# Reading a nanobody's interface with Protein C10

Our target is Protein C10 from Chironomini, or possibly one domain of it: MSHSINLETTRSILIDILKAITLPENSKRINDAKSASGKETIKFFQNVFPIVMEIQMQVVTKYGFAGREGLVLYEQLVREFENTDQEIARLREQIRQNYLPPMSSGSSPDILI

Our starting binder is a nanobody: QVQLVETGGGLVQPGGSLRLSCTASGFTLSYFINTWYRQAPGKQRELVAVIESRRGRTNYTDSVRGRFTISRDNTKNMVYLQMNSLKPEDTAVYYCNVLGLNSWGQGTQVTVSS

Modelled complex:
Amino acid sequence: MSHSINLETTRSILIDILKAITLPENSKRINDAKSASGKETIKFFQNVFPIVMEIQMQVVTKYGFAGREGLVLYEQLVREFENTDQEIARLREQIRQNYLPPMSSGSSPDILI
Amino acid sequence: QVQLVETGGGLVQPGGSLRLSCTASGFTLSYFINTWYRQAPGKQRELVAVIESRRGRTNYTDSVRGRFTISRDNTKNMVYLQMNSLKPEDTAVYYCNVLGLNSWGQGTQVTVSS
């Protein structure tokens, strides 16, 4: 059984991820982790990203991307669309904005989960 | 099959250096945030260093900043941790991973002792 996604499905997955991250219970988890991280960039990576990855994993599992292997495959496929499609890139940026570190350090992480 | 394997650990005196290597198979490391974690006896695993996927920007925990350097060789699909000026408190098992994945290999032991 092969698993592939097209552009339309990729948009649907990203919209579902954005909806999931912004659900009140998930938004609270993310914001609490951000607060616990203070100003240390490394603690932000340690505390916030695992929560976001867990949420994304729950979503992509529904599209057949299960477990570690599924998440890795999904990210590689989405990355290719992000490079060539403006709306995919915009959706990915909107998702990142929900968990990026504070801007006080002048760092905007160059992160593509 | 997604796999990450750590090598390069060993016994070294304080002030010494070691270079850890992380070999990835089954996926492209540069698409992800690559990390080194360590776990000292009786402590929780802690994130030590990260290298970002696009620009390769790096970040470190304060205790290693200026002494450790994370780097990536995309042609070999490998990530490294250069550890200089090692201290006894750096003694730990070191693990490489992709940030956010909760799946750990065996790690590689680093022991700093006189």

The site is largely helical. The binder's CDR1 loop lies against target V72, Q76 and R79, while its I33, L47, V50 and L99 cover a hydrophobic patch formed by target I42, F45 and F49. CDR2 reaches the target's tail around D110, and CDR3 meets target R68. Numbering is sequential along each chain and follows no antibody scheme.

All structures and binding outcomes here are computed, not measured. Each mutant is built on the current lead, initially the starting nanobody.

## E52F+L101F

What verdict would you give E52F+L101F? Neutral: predicted binding is flat, and the lead stays.

Binder position 52 trades target D110 for the hydrophobic F45 and I111, and position 101 adds target V72 to its contact with R68. However, binder F32, V50 and S103 each lose some packing, which may cancel the gains.

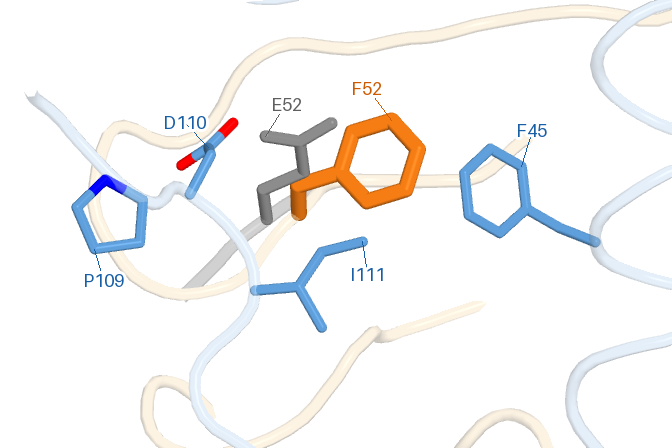
E52F near target F45, D110 and I111, with the old side chain gray, the new one orange and target residues blue. Throughout, dashed lines are the polar contacts of just the one model drawn; only those that persist from model to model count as bonds in the text.

## T28H+E52K+R57S

With T28H+E52K+R57S, would the binder hold on more firmly? No, it is predicted to hold about as firmly as before, so nothing is kept.

Binder H28 retains the backbone hydrogen bond to target Q76, K52 adds packing against target F45 and I111, and S57 hydrogen-bonds to target D110. These extra contacts, mostly with the tail, bring no evident net benefit.

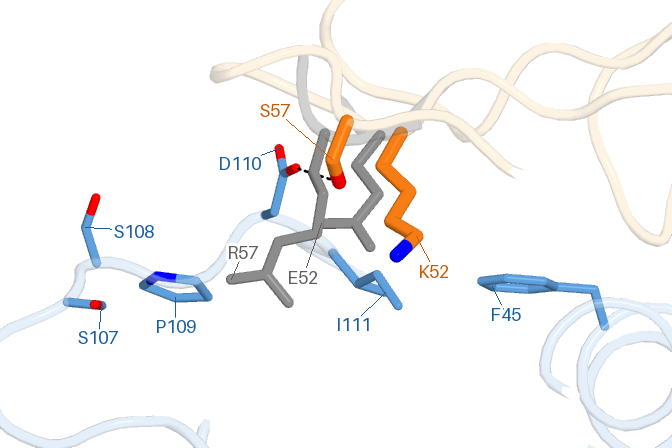
E52K+R57S near target F45, D110 and I111.

## F27G+R54K+L99N

Should F27G+R54K+L99N bind worse than the current lead? Yes, it is predicted to, and it is dropped.

Glycine removes the binder ring that rested on target V72. Binder K54 loses arginine's salt bridge to target D110, and the polar N99 keeps target F49 but loses F45. Reduced hydrophobic coverage is a plausible cause, though the lost bridge could contribute.

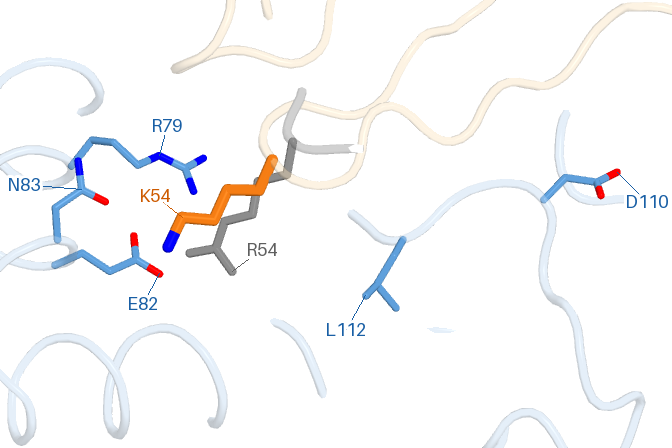
R54K near target R79, D110 and L112.

## T28I+F32Y+S53Y

Would T28I+F32Y+S53Y compromise the binder's hold? Yes, the modelled hold is far weaker, and the lead stands.

Binder I28 keeps the backbone bond to target Q76, and Y53 still hydrogen-bonds to target R79, now leaning on it too. Binder Y32 gains a hydrogen bond to the backbone of target V72 but stops packing against Q76. Burying a hydroxyl can be costly, yet these contacts hardly explain so large a loss.

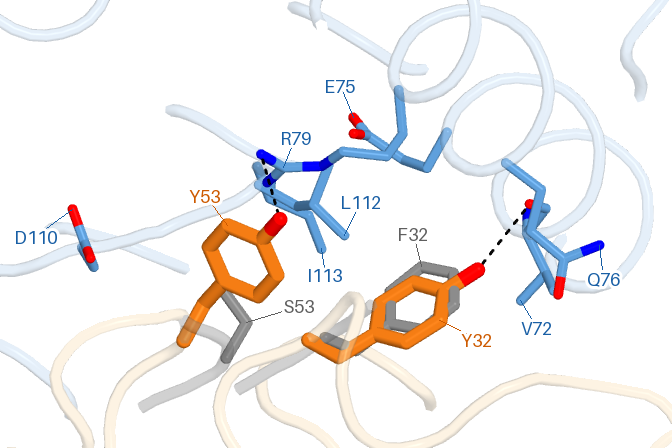
F32Y+S53Y near target V72, E75, Q76 and R79.

## E52F+G100N

How would you judge E52F+G100N? Favourably: predicted binding goes up, and this becomes the current lead.

Binder F52 again exchanges an acid beside target D110 for a ring against target F45 and I111. Binder N100 rests on target F49, where glycine only grazed target M53. Since E52F was neutral alongside L101F, its partner seems to matter, although neither mutation is tested alone.

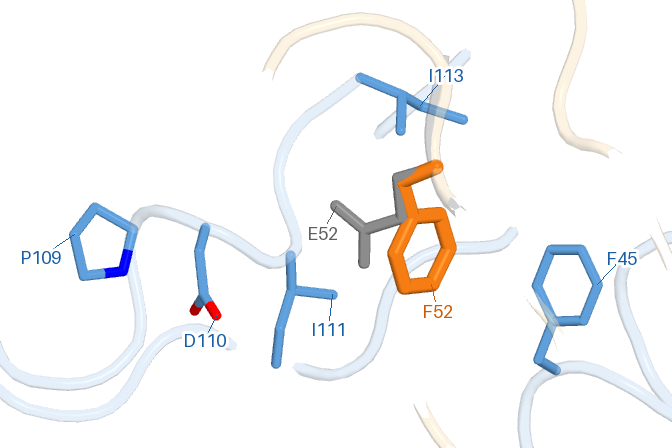
E52F near target F45, D110, I111 and I113.

## T28P+R54D+G56M

Given T28P+R54D+G56M, would the binder grip more firmly? Yes, the computed grip is firmer, and all three mutations carry forward.

Binder P28 replaces a backbone hydrogen bond to target Q76 with packing, and proline may stiffen CDR1. Binder R54, by now only brushing target L112, becomes an aspartate close to the similarly charged target D110. Position 56 has no lasting contact before or after. The contacts leave this gain largely unexplained.

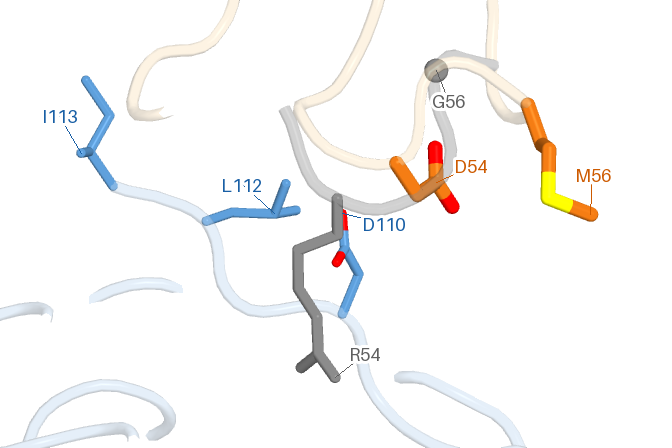
R54D+G56M with target D110, L112 and I113.

## S53P+R57Y

Should we expect S53P+R57Y to bind worse than the current lead? Yes, far worse in the prediction, so it is set aside.

Proline costs binder position 53 its hydrogen bond to the backbone of target I111 and its packing against L112. Position 57 moves from target M103 to L100 and P101. The binder settles differently, gaining a salt bridge from D54 to target R79 but losing contacts at its own V2 and P28. Proline may be distorting CDR2.

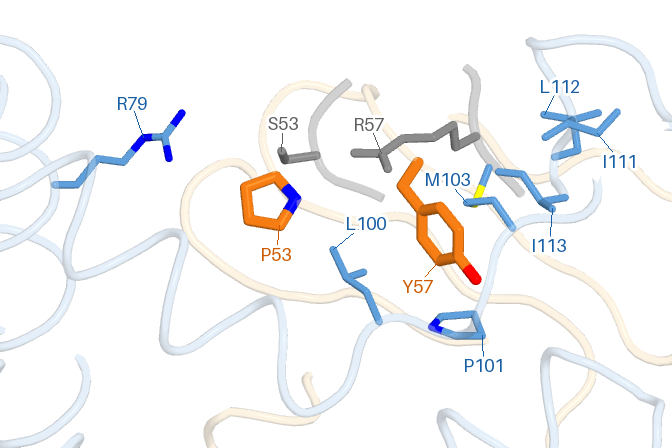
S53P+R57Y near target R79, L100, P101, M103 and I111.

## I33D+R55K+L101F

Is I33D+R55K+L101F likely to loosen the hold? No, the hold is expected to tighten, and this mutant takes the lead.

Binder position 33 gives up hydrophobic contact with target F45, F49 and I113 for a salt bridge to target R96. Position 101 moves from target M53, E54 and M57 to R68 and L71, while position 55 remains without steady contact. The charge pair, the ring or both could account for the gain.

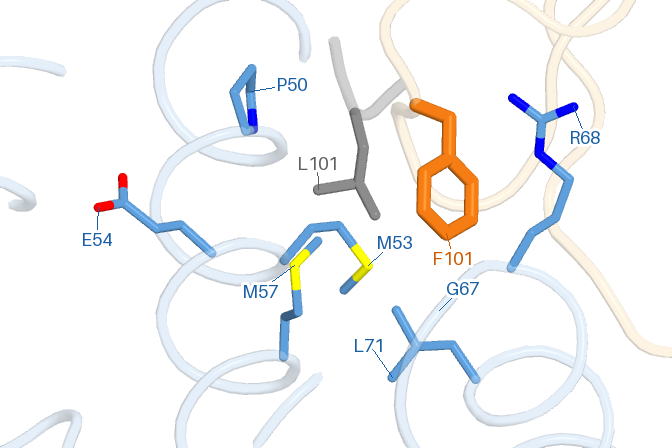
L101F near target M53, M57, R68 and L71.

## D54W+N59S+S103T

What is your verdict on D54W+N59S+S103T? Strongly unfavourable: predicted binding falls steeply, and the lead is unchanged.

Binder D54 has no steady contact in the lead, whereas W54 lies against target R96 and L100, and the bridge from binder D33 to R96 disappears. Binder S59 loses the hydrogen bond to target T41, and T103 the backbone bond to target R68. The new packing appears poor compensation for these polar links.

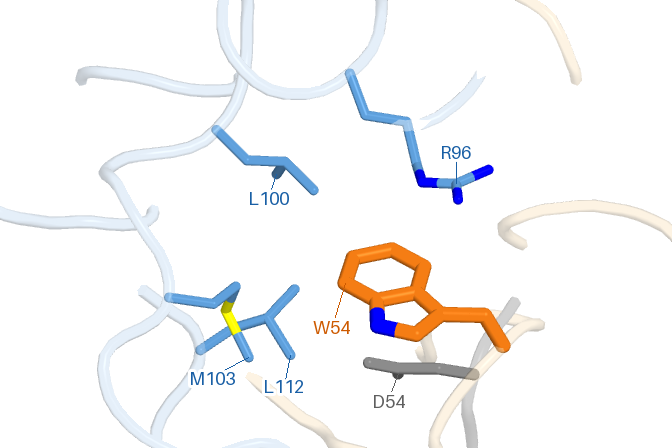
D54W near target R96, L100 and M103.

## D33W+S53T+R57V

If the binder carried D33W+S53T+R57V, would it hold more firmly? No, far less firmly according to the model, so we move on without it.

Binder W33 spreads over target F45, F49, Y99, I111 and I113 but cannot form the salt bridge to R96. Binder T53 bonds to the backbone of target D110, V57 lets go of target M103, and CDR1 loses packing against target Q76 and E80. Hydrophobic bulk seems no substitute for the charge pair.

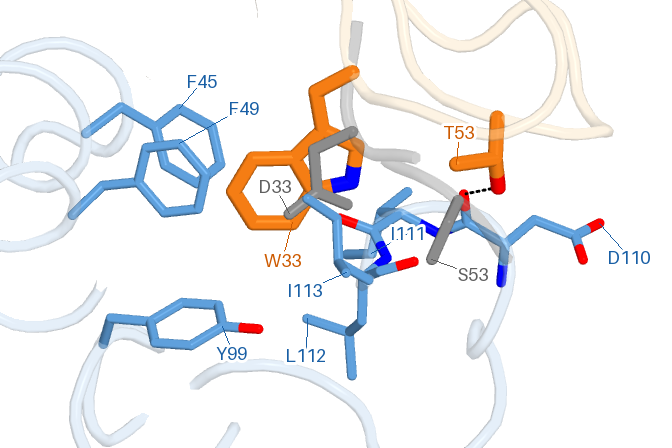
D33W+S53T near target F45, F49, Y99 and D110.

## D33M+D54I+M56S

Ought D33M+D54I+M56S to bind worse than the current lead? Yes, its computed binding is far worse, and it is discarded.

Binder M33 touches target F49 instead of pairing with R96, I54 merely grazes target L112, and position 56 still makes no stable contact. The binder shifts, and its T35 and V50 come off target F45. Once more a large loss accompanies a missing salt bridge, suggesting that the pair helps position the binder.

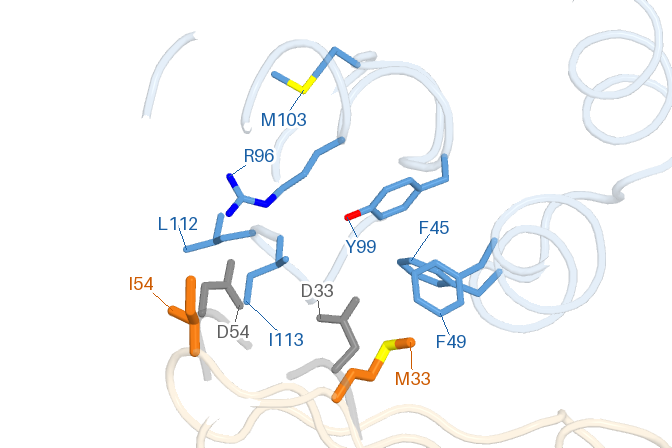
D33M+D54I near target F45, F49, R96 and L112.

## M56F+F101G

Would M56F+F101G weaken the binder's grip? Yes, the predicted grip is weaker, and the lead remains.

Binder position 56 finds no steady partner even as phenylalanine. Glycine at 101 removes the packing against target R68 and L71, and binder V2 and L99 lose target V72. The missing ring, perhaps with a floppier CDR3, is the likelier cause.

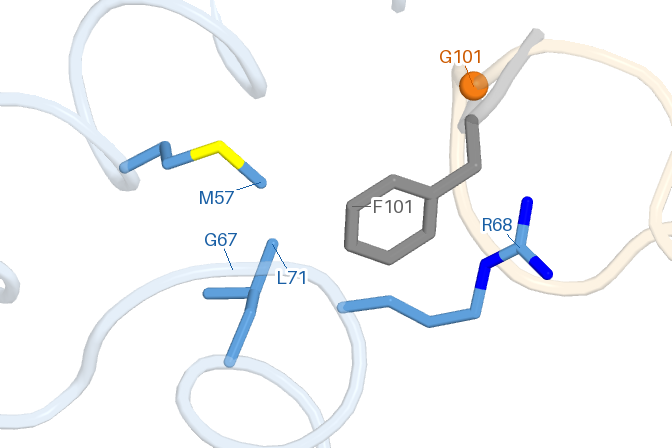
F101G near target M57, R68 and L71.

## S30R+Y31A+F101I

How would you rate S30R+Y31A+F101I? Unfavourable: modelled binding goes down, and the mutant is not kept.

Binder position 30 only skims target R79 either way. Binder A31 keeps the backbone bond to target R79 but loses tyrosine's packing across Q76, R79 and E80. Binder I101 retains target L71 and swaps R68 for M53 and M57, while binder W104 loses target R68 and V72. Either lost ring could matter.

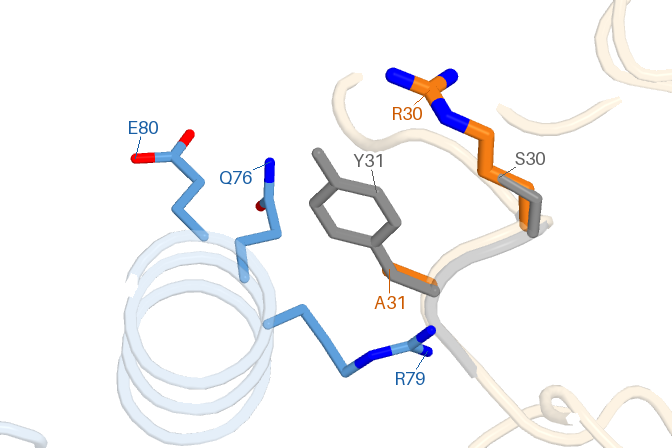
S30R+Y31A near target Q76, R79 and E80.

## S53Q+N59Y+N100Y

Would S53Q+N59Y+N100Y give a firmer hold? No, the hold is predicted to be less firm, so the lead stays.

Binder Q53 gains hydrogen bonds to target R79 and R92, and Y100 covers the same target F49, P50 and M53 as asparagine. But binder Y59 loses the hydrogen bond to target T41, F101 leaves target L71, and W104 leaves target R68 and V72. Those losses may outweigh the new bonds.

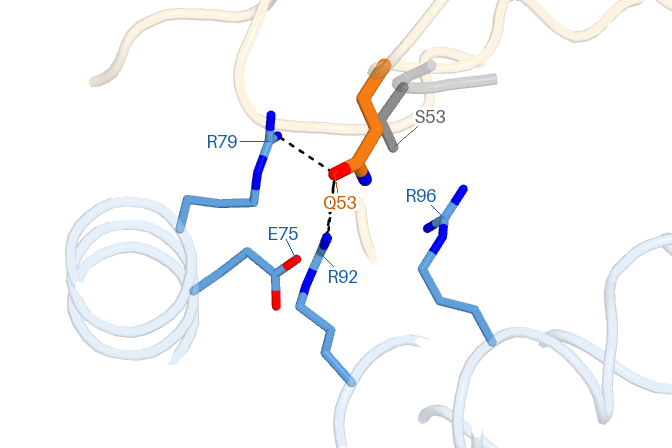
S53Q near target E75, R79, R92 and R96.

## Y31V+S53Y+L99K

Should Y31V+S53Y+L99K bind worse than the current lead? Yes, it is predicted to bind far worse and is dropped.

The mutant cannot be placed reliably on the target, so we can reason only from the lead. There, binder Y31 covers target Q76, R79 and E80, S53 sits near target arginines, and L99 rests on target L71 and V72. Losing a ring, adding bulk and burying a charge are all possible penalties.

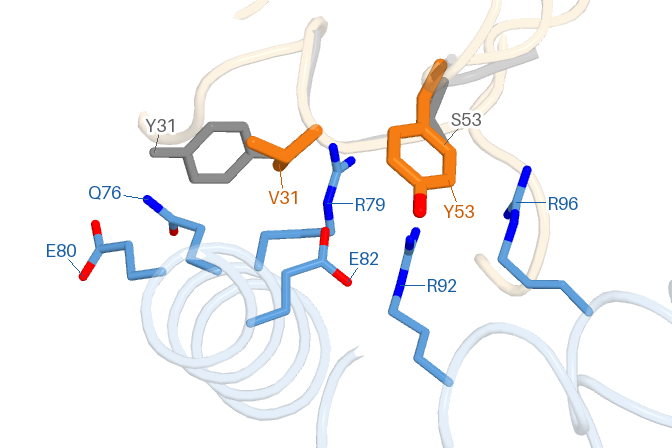
Y31V+S53Y laid onto the current lead's pose, near target Q76, R79, E80 and R96.

## F27V+N59Y+S103E

Would F27V+N59Y+S103E compromise the hold? Yes, the computed hold weakens, and the lead is retained.

Binder V27 still touches target V72, and E103 exchanges a backbone bond to target R68 for a salt bridge. Binder Y59 leaves target T41 and I42 for P101, and W104 again loses target R68 and V72. The new charge pair apparently cannot offset the other changes.

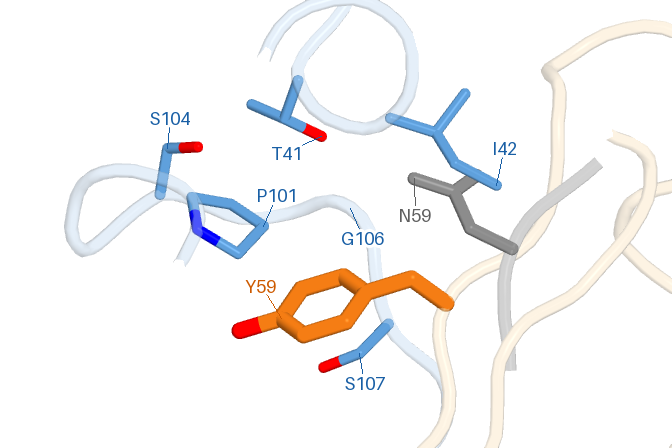
N59Y near target T41, I42 and P101.

## What this target wants from a binder

The best design carries T28P+I33D+E52F+R54D+R55K+G56M+G100N+L101F and is predicted, with a confidently modelled interface, to bind far better than the start: QVQLVETGGGLVQPGGSLRLSCTASGFPLSYFDNTWYRQAPGKQRELVAVIFSDKMRTNYTDSVRGRFTISRDNTKNMVYLQMNSLKPEDTAVYYCNVLNFNSWGQGTQVTVSS

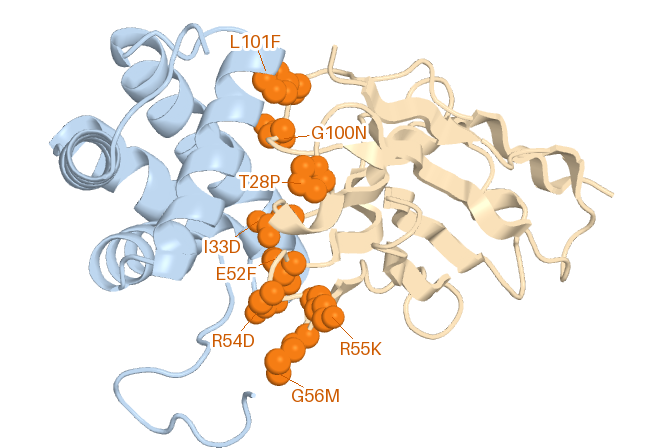
The final complex, with the target pale blue, the binder pale orange and side chains that differ from the start as orange spheres.

Because mutations always come in groups, the lessons for single positions are inferences. The predictions favor an aspartate at binder position 33, facing target R96. They also favor broad nonpolar coverage: binder L47, V50 and F52 around target F45; F27, F32 and L99 on target V72; P28 and Y31 along target Q76; and the rings of F101 and W104 against target R68. Modest polar residues complete the interface, with binder N59 bonding to target T41, N100 resting on target F49, and S103 bonding through the backbone to target R68.

The predictions disfavor mutants that break the salt bridge with hydrophobic residues, strip the rings from binder positions 27, 31 or 101, or make position 99 polar. Every mutant replacing binder S53 or N59 also fares worse. Binder positions 54 to 56 make no steady contact in the best design, and extra bonds to the target's tail show no consistent benefit. Above all, the predictions favor weighing each new contact against those it displaces.